Sequence variants of a minibinder against cold shock protein CspA

The target is cold shock protein CspA from Pseudomonadota.

Target sequence: MRESGVVRAFDPLKGYGFIRREKGKDVFFFYSEISEEDRLLYVGDIVSFVVEIKPKGPSALDVRREGRLFI

Starting binder sequence: MNKEERIELYVEMIKEEGKKIKNKKVAKFLVDDAKDVADGLKEGYFTIEEQIKILEVVLGDEKDENKKLFLRIWIMVLKEVAQ

Predicted structure:
């Protein structure tokens, strides 16, 4: 159940961010779910992730930077 | 309390920590971050305990001594209001 989206907000000092999906609400993610070795993501990065449904809404697991798909 | 009272106490305690900082721009940064995090807590995206855990991960990765200082202050106050 892997989805794709764009990092809409991320500040590493806050430890969390949000991903804009093509369908549905923005998806929350924790800094610790970033699979990149340095855990660096920037607003506008294209990412893939697994959605976990929590009582408060969707959260992303295993967030990976894909970059731009058509470069 | 209840969760909402703890969240407000977190912001107030960070404001008190900010008064100890001579540089007012630095103090404002410390406090503004706490207000943003408080909004996330109120909306239920994460708990106080989850924020503590994630900030400890962030602190472990951080190399900038000034950013580490902010992280330690935020974590300390979060731990206090969590009890």
């Amino acid at each position: 159940m892997r989805e794709s989206g764009v990092v809409r907000a991320f500040d590493p000092l806050k430890g969390y961010g949000f991903i804009r999906r093509e369908k549905g609400k923005d998806v929350f993610f924790f800094y610790s779910e970033i699979s990149e070795e340095d855990r660096l993501l920037y607003v506008g990065d294209i990412v893939s992730f697994v959605v976990e449904i929590k009582p408060k809404g969707p959260s992303a697991l295993d967030v990976r930077r894909e970059g731009r798909l058509f470069i | 309390m209840n969760k909402e009272e703890r969240i407000e106490l977190y912001v107030e305690m960070i404001k008190e920590e900010g008064k100890k900082i001579k540089n007012k721009k630095v103090a404002k940064f410390l406090v503004d971050d706490a207000k943003d995090v408080a909004d996330g807590l109120k909306e239920g995206y994460f708990t106080i305990e989850e924020q503590i855990k994630i900030l400890e991960v962030v602190l472990g990765d951080e190399k900038d001594e000034n950013k580490k200082l902010f992280l330690r202050i935020w974590i300390m106050v979060l731990k206090e209001v969590a009890q």

All structures and outcomes here are computed rather than measured, with each effect inferred by comparing predicted interfaces.

Trial 1 makes the change K67R in helix 4 of the binder, where Lys67 rests against target Leu13. The variant ranks far worse than the starting design, which remains the parent sequence. No reliable complex is predicted. Arginine keeps the positive charge, so its broader tip may be the difficulty, but the contacts do not explain so large an effect.

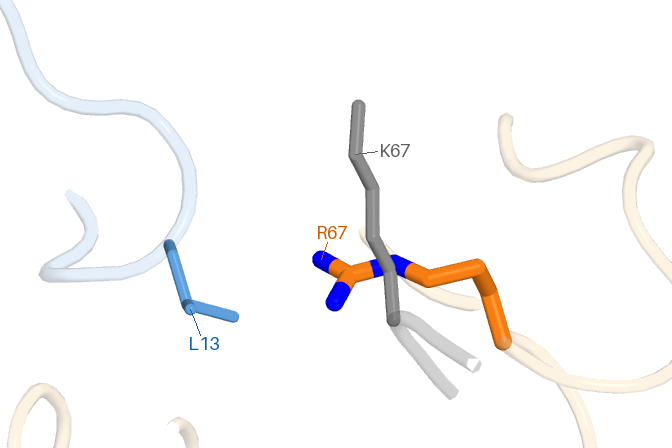
K67R beside target Leu13, with the old side chain in gray, the new one in orange and target residues in blue. Only one of the repeated predictions is pictured each time, with dashes for its possible hydrogen bonds; the description keeps to bonds found in a majority of the models.

Trial 2 tests E50Y in helix 3, replacing a glutamate that lies against target Phe30. The change is predicted to impair binding severely, and the binder has no well-defined placement. An aromatic neighbor does not guarantee room for another ring: tyrosine may be too bulky here, or the negative charge may matter.

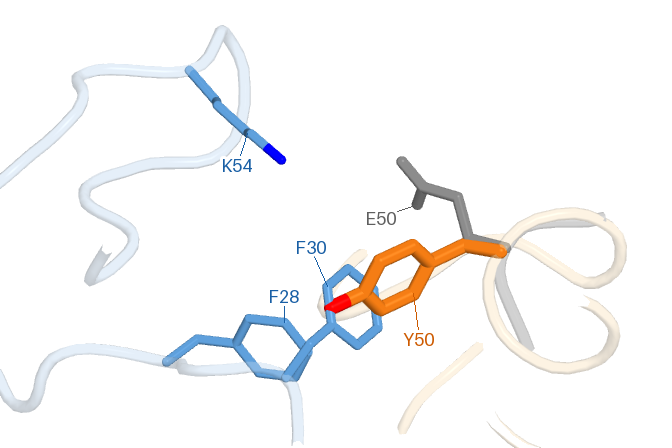
E50Y laid onto the parent's pose, with target Phe28, Phe30 and Lys54.

Trial 3 introduces G44Q in the loop between helices 2 and 3, where Gly44 only grazes target Lys56. It ranks far worse than the parent sequence and yields no dependable docking arrangement. Glycine allows backbone angles that other residues disfavor, and the turn may rely on that freedom.

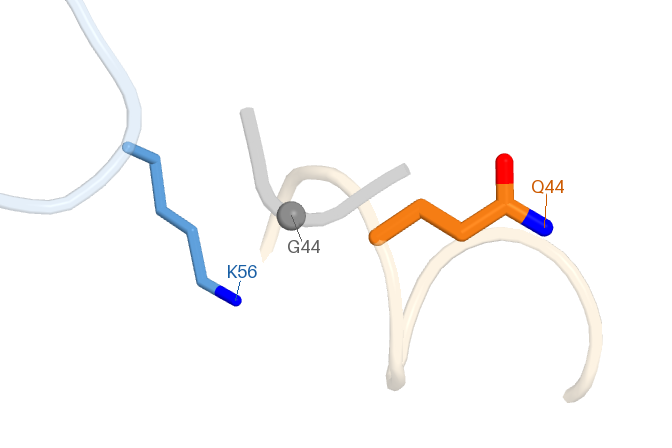
G44Q laid onto the parent's pose, near target Lys56.

Trial 4 makes D61W in helix 3. Asp61 touches and hydrogen-bonds to target Tyr31 and forms a salt bridge with target Arg39. The variant ranks far worse, and its position on the target is uncertain. Tryptophan cannot pair with arginine as a carboxylate does, and its size probably adds to the problem.

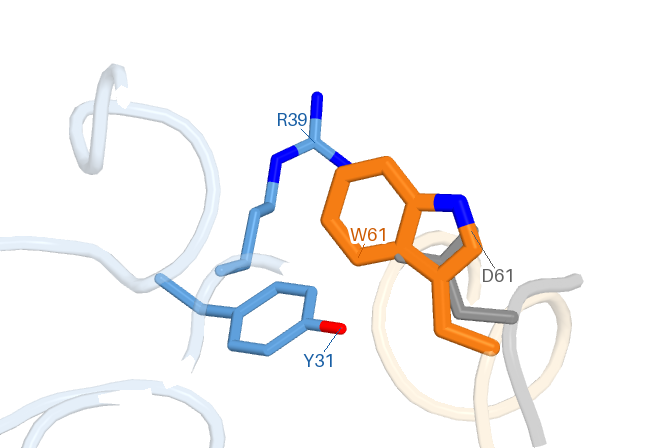
D61W laid onto the parent's pose, with target Tyr31 and Arg39.

Trial 5 combines F46L+V58I. Binder Phe46, in the loop, sits among target Tyr16, Phe28 and Phe30, while Val58 in helix 3 meets target Tyr31. The pair is predicted to impair binding greatly, leaving no trustworthy complex to inspect. Leucine may cover the aromatic patch poorly, or isoleucine may crowd its neighbors; the effects cannot be separated.

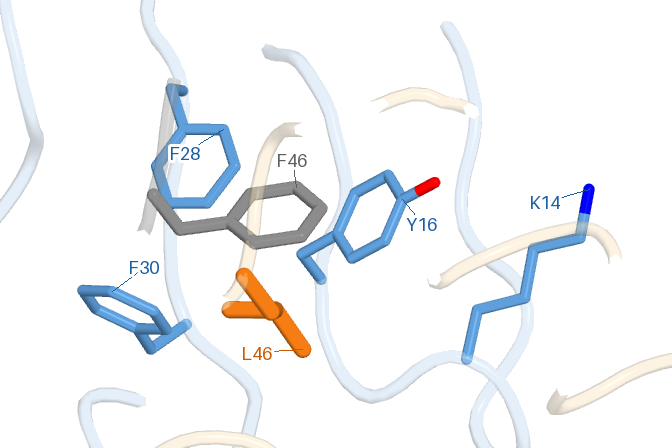
F46L with target Lys14, Tyr16, Phe28 and Phe30.

Trial 6 tests I54N in helix 3, where Ile54 lies against target Gly15, Phe30, Tyr31 and Ser32. It ranks far better and becomes the parent sequence. Binder Asn54 keeps the contact with target Phe30 and hydrogen-bonds to the target backbone at Gly15, Tyr31 and Ser32, as well as to the Ser32 side chain. Binder Glu50 also gains a salt bridge to target Lys54, and binder Val57 reaches target Ser32. The likely reason is that this site is lined with polar groups, which isoleucine merely covers and a small amide can satisfy.

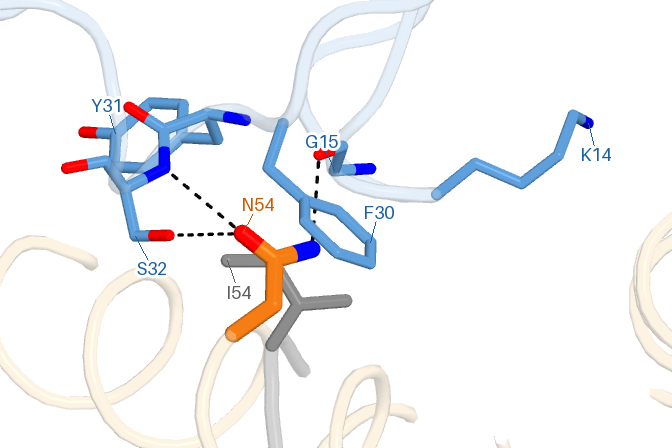
I54N with target Lys14, Gly15, Phe30, Tyr31 and Ser32.

Trial 7 makes F29L+V37I, both in helix 2. Binder Phe29 leans on target Leu13, and Val37 has only a glancing contact with target Tyr16. The pair is predicted to improve binding greatly, and both changes are carried forward. Leu29 has no persistent target contact, while Ile37 settles against target Lys14. Binder Asp36 gains a backbone hydrogen bond with target Tyr16, and binder Leu55 and Val58 pick up contacts with target Lys14 and Leu13, respectively. Redistributing bulk may let this target loop seat more closely, though neither change can be credited alone.

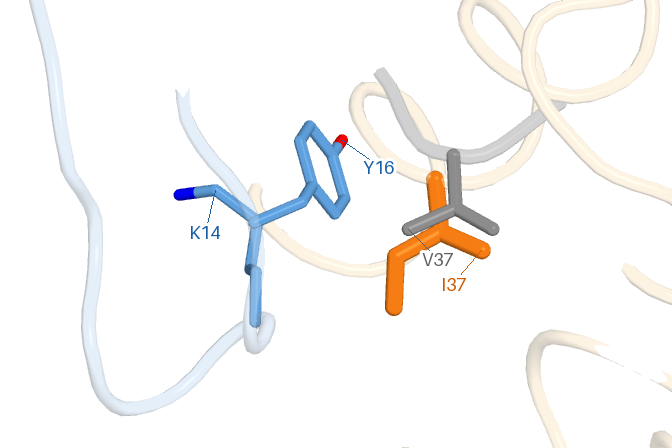
V37I with target Lys14 and Tyr16.

Trial 8 pairs F46M+E50H. In the parent sequence, Phe46 contacts target Tyr16, Phe28 and Phe30, and Glu50 touches target Phe30 while pairing with target Lys54. The variant ranks far worse. Met46 touches target Gly15, Tyr16 and Phe30 but misses Phe28, His50 keeps Phe30 without the salt bridge, and the backbone hydrogen bond between binder Asp36 and target Tyr16 disappears. Losing the phenyl ring, the charge pair or both could account for the result.

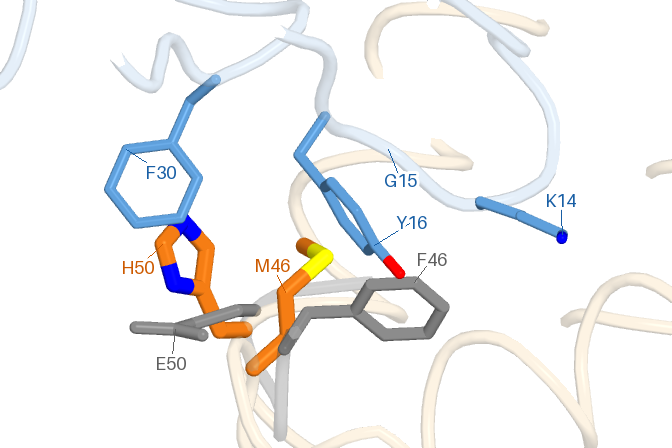
F46M+E50H with the old binder laid onto the new pose, showing target Lys14, Gly15, Tyr16 and Phe30.

Trial 9 tests V58S in helix 3, where valine now spans target Leu13 and Tyr31. The change is predicted to impair binding severely. Ser58 retains only the Tyr31 contact. A small polar side chain probably leaves the space between these two target residues underfilled and gives the leucine no nonpolar partner at this spot.

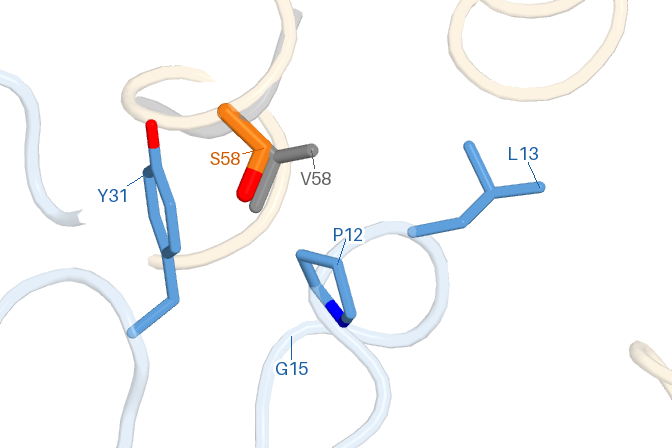
V58S with target Pro12, Leu13, Gly15 and Tyr31.

Trial 10 makes V57L at the neighboring helix 3 position, which touches target Tyr31 and Ser32. It ranks worse than the parent sequence. Leu57 keeps both contacts and extends to target Arg39, and binder Trp74 meets target Lys14. However, binder Asn54 loses its hydrogen bond to the target Ser32 side chain, and binder Asp61 no longer rests on target Tyr31. The longer side chain seems to gain contact by disturbing more useful interactions nearby.

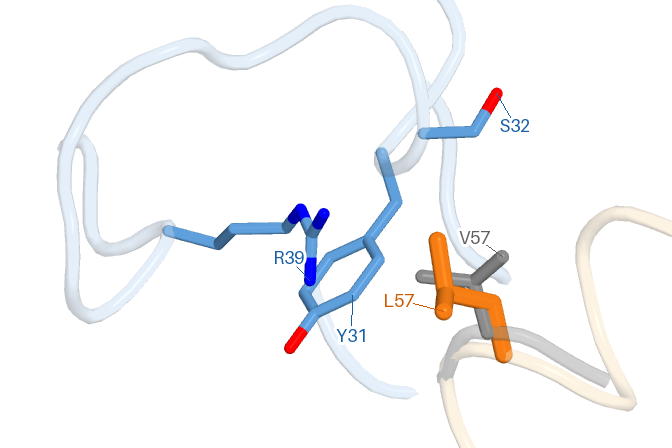
V57L with target Tyr31, Ser32 and Arg39.

Trial 11 introduces G40M in helix 2, where glycine makes no lasting contact with the target. The change is predicted to improve binding and joins the parent sequence. Met40 reaches target Tyr16, Phe18 and Phe28, although the backbone hydrogen bond between binder Asp36 and target Tyr16 is lost. Methionine is flexible and its sulfur sits favorably against aromatic rings, so it plausibly fills a gap over this patch.

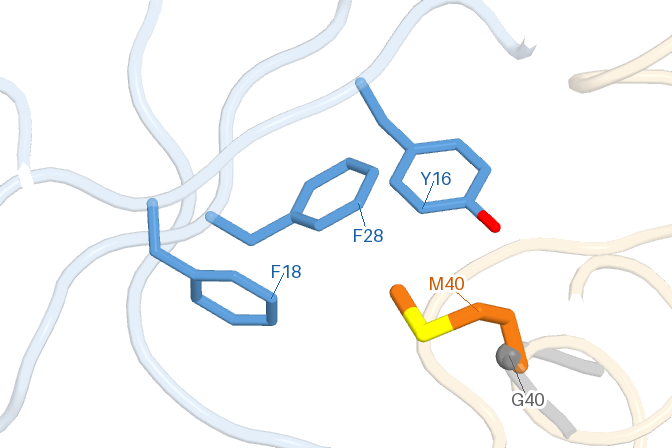
G40M with target Tyr16, Phe18 and Phe28.

Trial 12 combines D36Q+N54F. Asp36 in helix 2 touches target Lys14 and forms a salt bridge with it, while binder Asn54 hydrogen-bonds to target Gly15, Tyr31 and Ser32. The variant ranks far worse, with no reliable placement. Glutamine removes a charge, and phenylalanine brings a large ring that cannot reproduce the amide's hydrogen bonds. Either or both may be responsible.

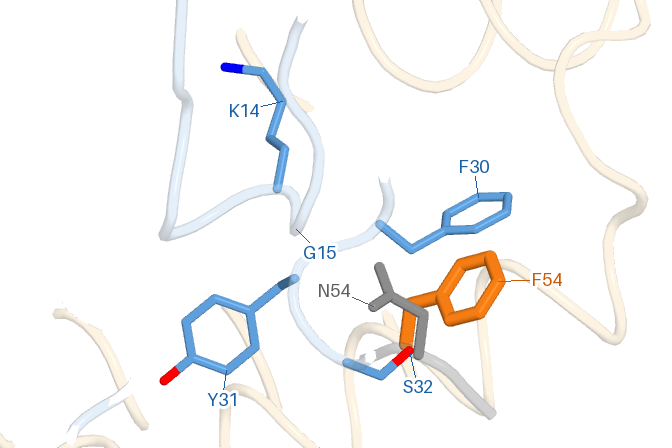
N54F with target Lys14, Gly15, Phe30, Tyr31 and Ser32.

Trial 13 tests D61L, replacing the helix 3 aspartate that hydrogen-bonds to target Tyr31 and pairs with target Arg39. It ranks worse. Leu61 still lies against Tyr31 but makes neither polar interaction, and the salt bridge from binder Glu43 to target Lys56 also goes. Together with D61W, this suggests that nonpolar contact is no substitute for the carboxylate.

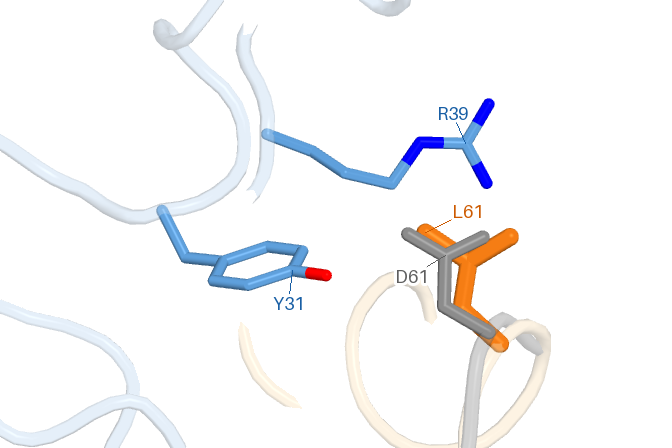
D61L with target Tyr31 and Arg39.

Trial 14 makes G60S+F70I. Gly60 in helix 3 has no consistent target contact, and Phe70 in helix 4 only brushes target Leu13. The variant ranks about the same, so the parent sequence is kept. Neither new residue engages the target steadily. Binder Leu29 gains contact with target Leu13 as binder Leu55 loses target Lys14, which may amount to an even trade.

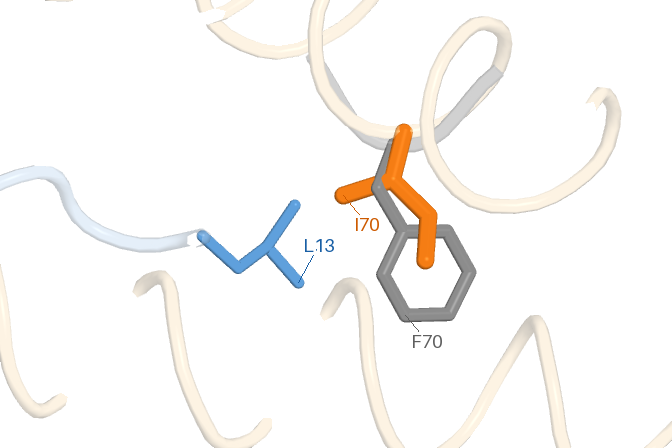
F70I with target Leu13.

Trial 15 pairs F46Y+V58M. Binder Phe46 meets target Tyr16, Phe28 and Phe30, and binder Val58 meets target Leu13 and Tyr31. The changes are predicted to impair binding greatly. Tyr46 loses target Tyr16, while Met58 adds target Lys14 and Gly15. Binder Ile37 and Leu55 come away from target Lys14, and binder Leu71 from target Leu13. Methionine may displace that target loop, or the added hydroxyl may shift the ring at position 46; this trial does not distinguish them.

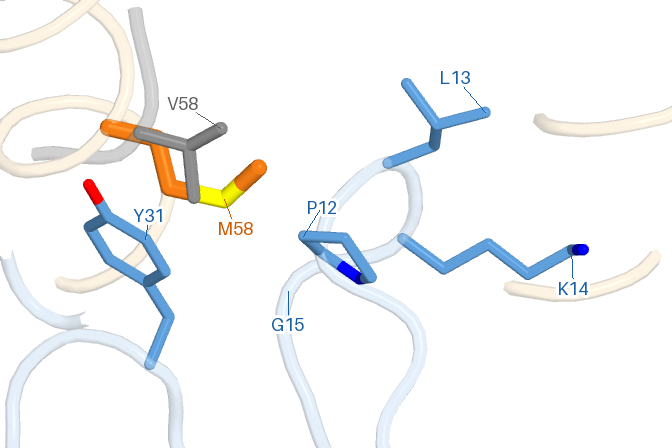
V58M with target Pro12, Leu13, Lys14, Gly15 and Tyr31.

Trial 16 tests E43M+D61E. Glu43 in helix 2 forms a salt bridge with target Lys56, and binder Asp61 engages target Tyr31 and Arg39. Predicted binding is essentially unchanged, and neither change is carried forward. Met43 only skims Lys56, while Glu61 preserves the hydrogen bond to Tyr31 and the salt bridge to Arg39. Unless the effects cancel, either acid appears to serve at position 61 and the charge at position 43 contributes little.

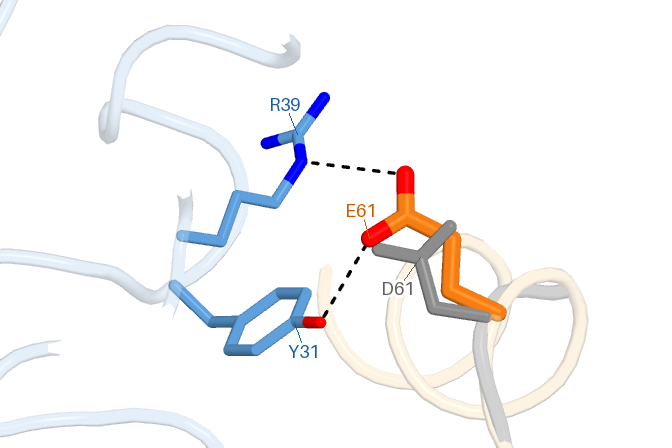
D61E with target Tyr31 and Arg39.

Trial 17 combines N54K+D61Q in helix 3. Asn54 hydrogen-bonds to target Gly15, Tyr31 and Ser32, and Asp61 interacts with target Tyr31 and Arg39. The variant ranks far worse and gives no convincing complex. Lysine is probably too long for the asparagine site and cannot accept hydrogen bonds when charged, while glutamine cannot form a salt bridge. Their separate costs are unknown.

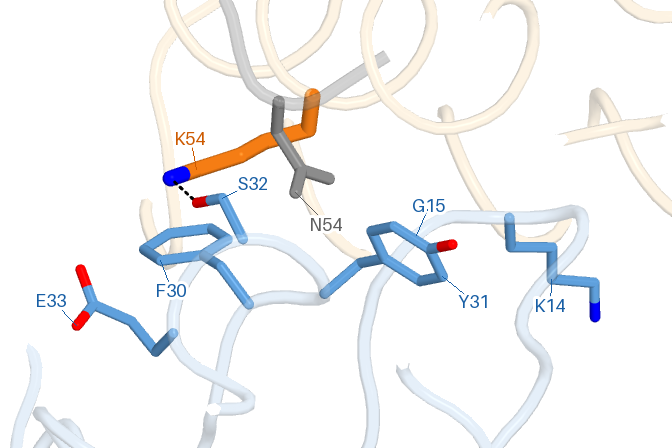
N54K with target Lys14, Gly15, Phe30, Tyr31, Ser32 and Glu33.

Trial 18 makes F70I alone, at the helix 4 position that lightly touches target Leu13. It ranks about level with the parent sequence and is not retained. As in trial 14, Ile70 has no stable target contact, binder Leu29 gains target Leu13 and binder Leu55 loses target Lys14. The ring seems dispensable, and the similar result implies that G60S has little effect.

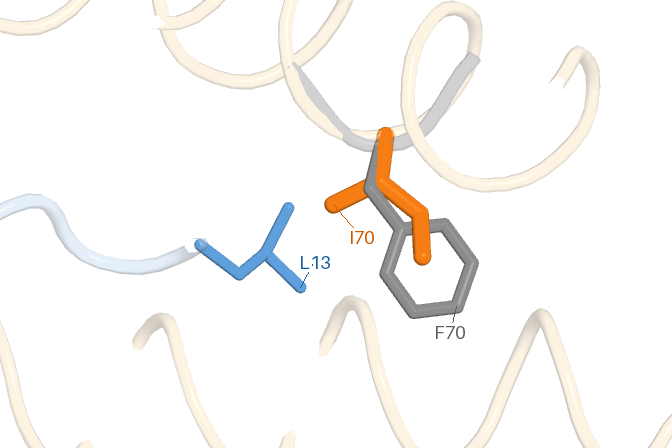
F70I beside target Leu13.

Trial 19 tests N54L+K67L. Asn54 in helix 3 touches target Phe30 and bonds to target Gly15, Tyr31 and Ser32, while Lys67 in helix 4 rests on target Leu13. The pair is predicted to impair binding severely, and the binder's placement is unresolved. Leucine resembles asparagine in size but lacks its polar groups, so lost hydrogen bonds are a likely cause. The change at position 67, already sensitive to arginine, may contribute too.

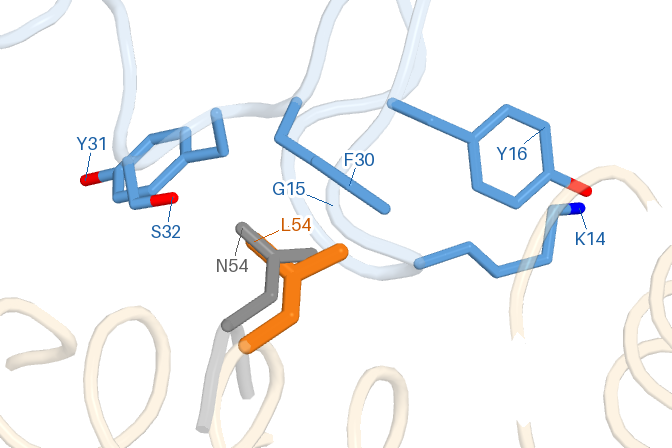
N54L with target Lys14, Gly15, Tyr16, Phe30, Tyr31 and Ser32.

The best design overall carries F29L+V37I+G40M+I54N. It ranks far better than the starting design, and its interface is predicted with confidence.

Final binder sequence: MNKEERIELYVEMIKEEGKKIKNKKVAKLLVDDAKDIADMLKEGYFTIEEQIKNLEVVLGDEKDENKKLFLRIWIMVLKEVAQ

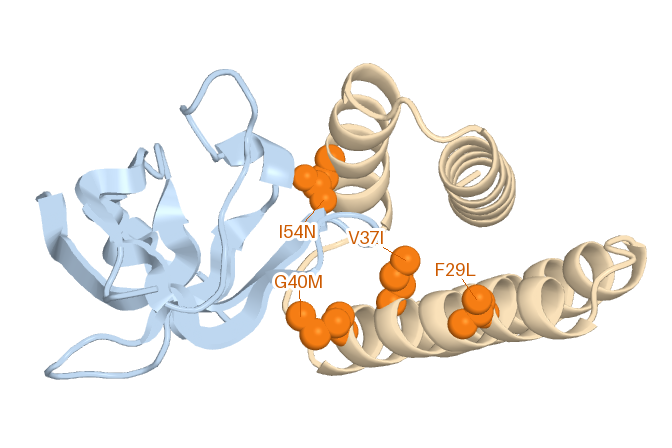
The whole final complex, with the target in pale blue, the binder in pale orange and side chains that differ from the start as orange spheres.

Against this target, the predictions favor a small amide at binder position 54, where asparagine bonds to the target backbone at Gly15, Tyr31 and Ser32. Isoleucine ranks far worse there, as do paired changes containing phenylalanine, lysine or leucine. The target's aromatic patch of Tyr16, Phe18, Phe28 and Phe30 favors nonpolar and aromatic cover from binder Met40, Tyr45 and Phe46. Every replacement of Phe46 ranks far worse, though each comes with a second change.

Around target Leu13, Lys14 and Tyr31, the predictions favor closely fitted aliphatic side chains: valine at binder positions 57 and 58, and the combination of Leu29 and Ile37, with binder Leu55, Lys67, Leu71 and Trp74 completing the packing. Acidic residues meet the target's positive charges. The best-supported case is aspartate, or probably glutamate, at binder position 61 facing target Arg39 and Tyr31. In the final model, binder Glu50 also pairs with target Lys54, and binder Asp33 and Asp36 with target Lys14, whose backbone hydrogen-bonds to binder Gln51.

On the binder, the predictions disfavor tyrosine at position 50, nonpolar residues at 61, leucine at 57, serine at 58, arginine at 67 and glutamine in place of the loop's Gly44. Added bulk is favored where it appears to fill open space, as at position 40, and disfavored where it costs existing hydrogen bonds.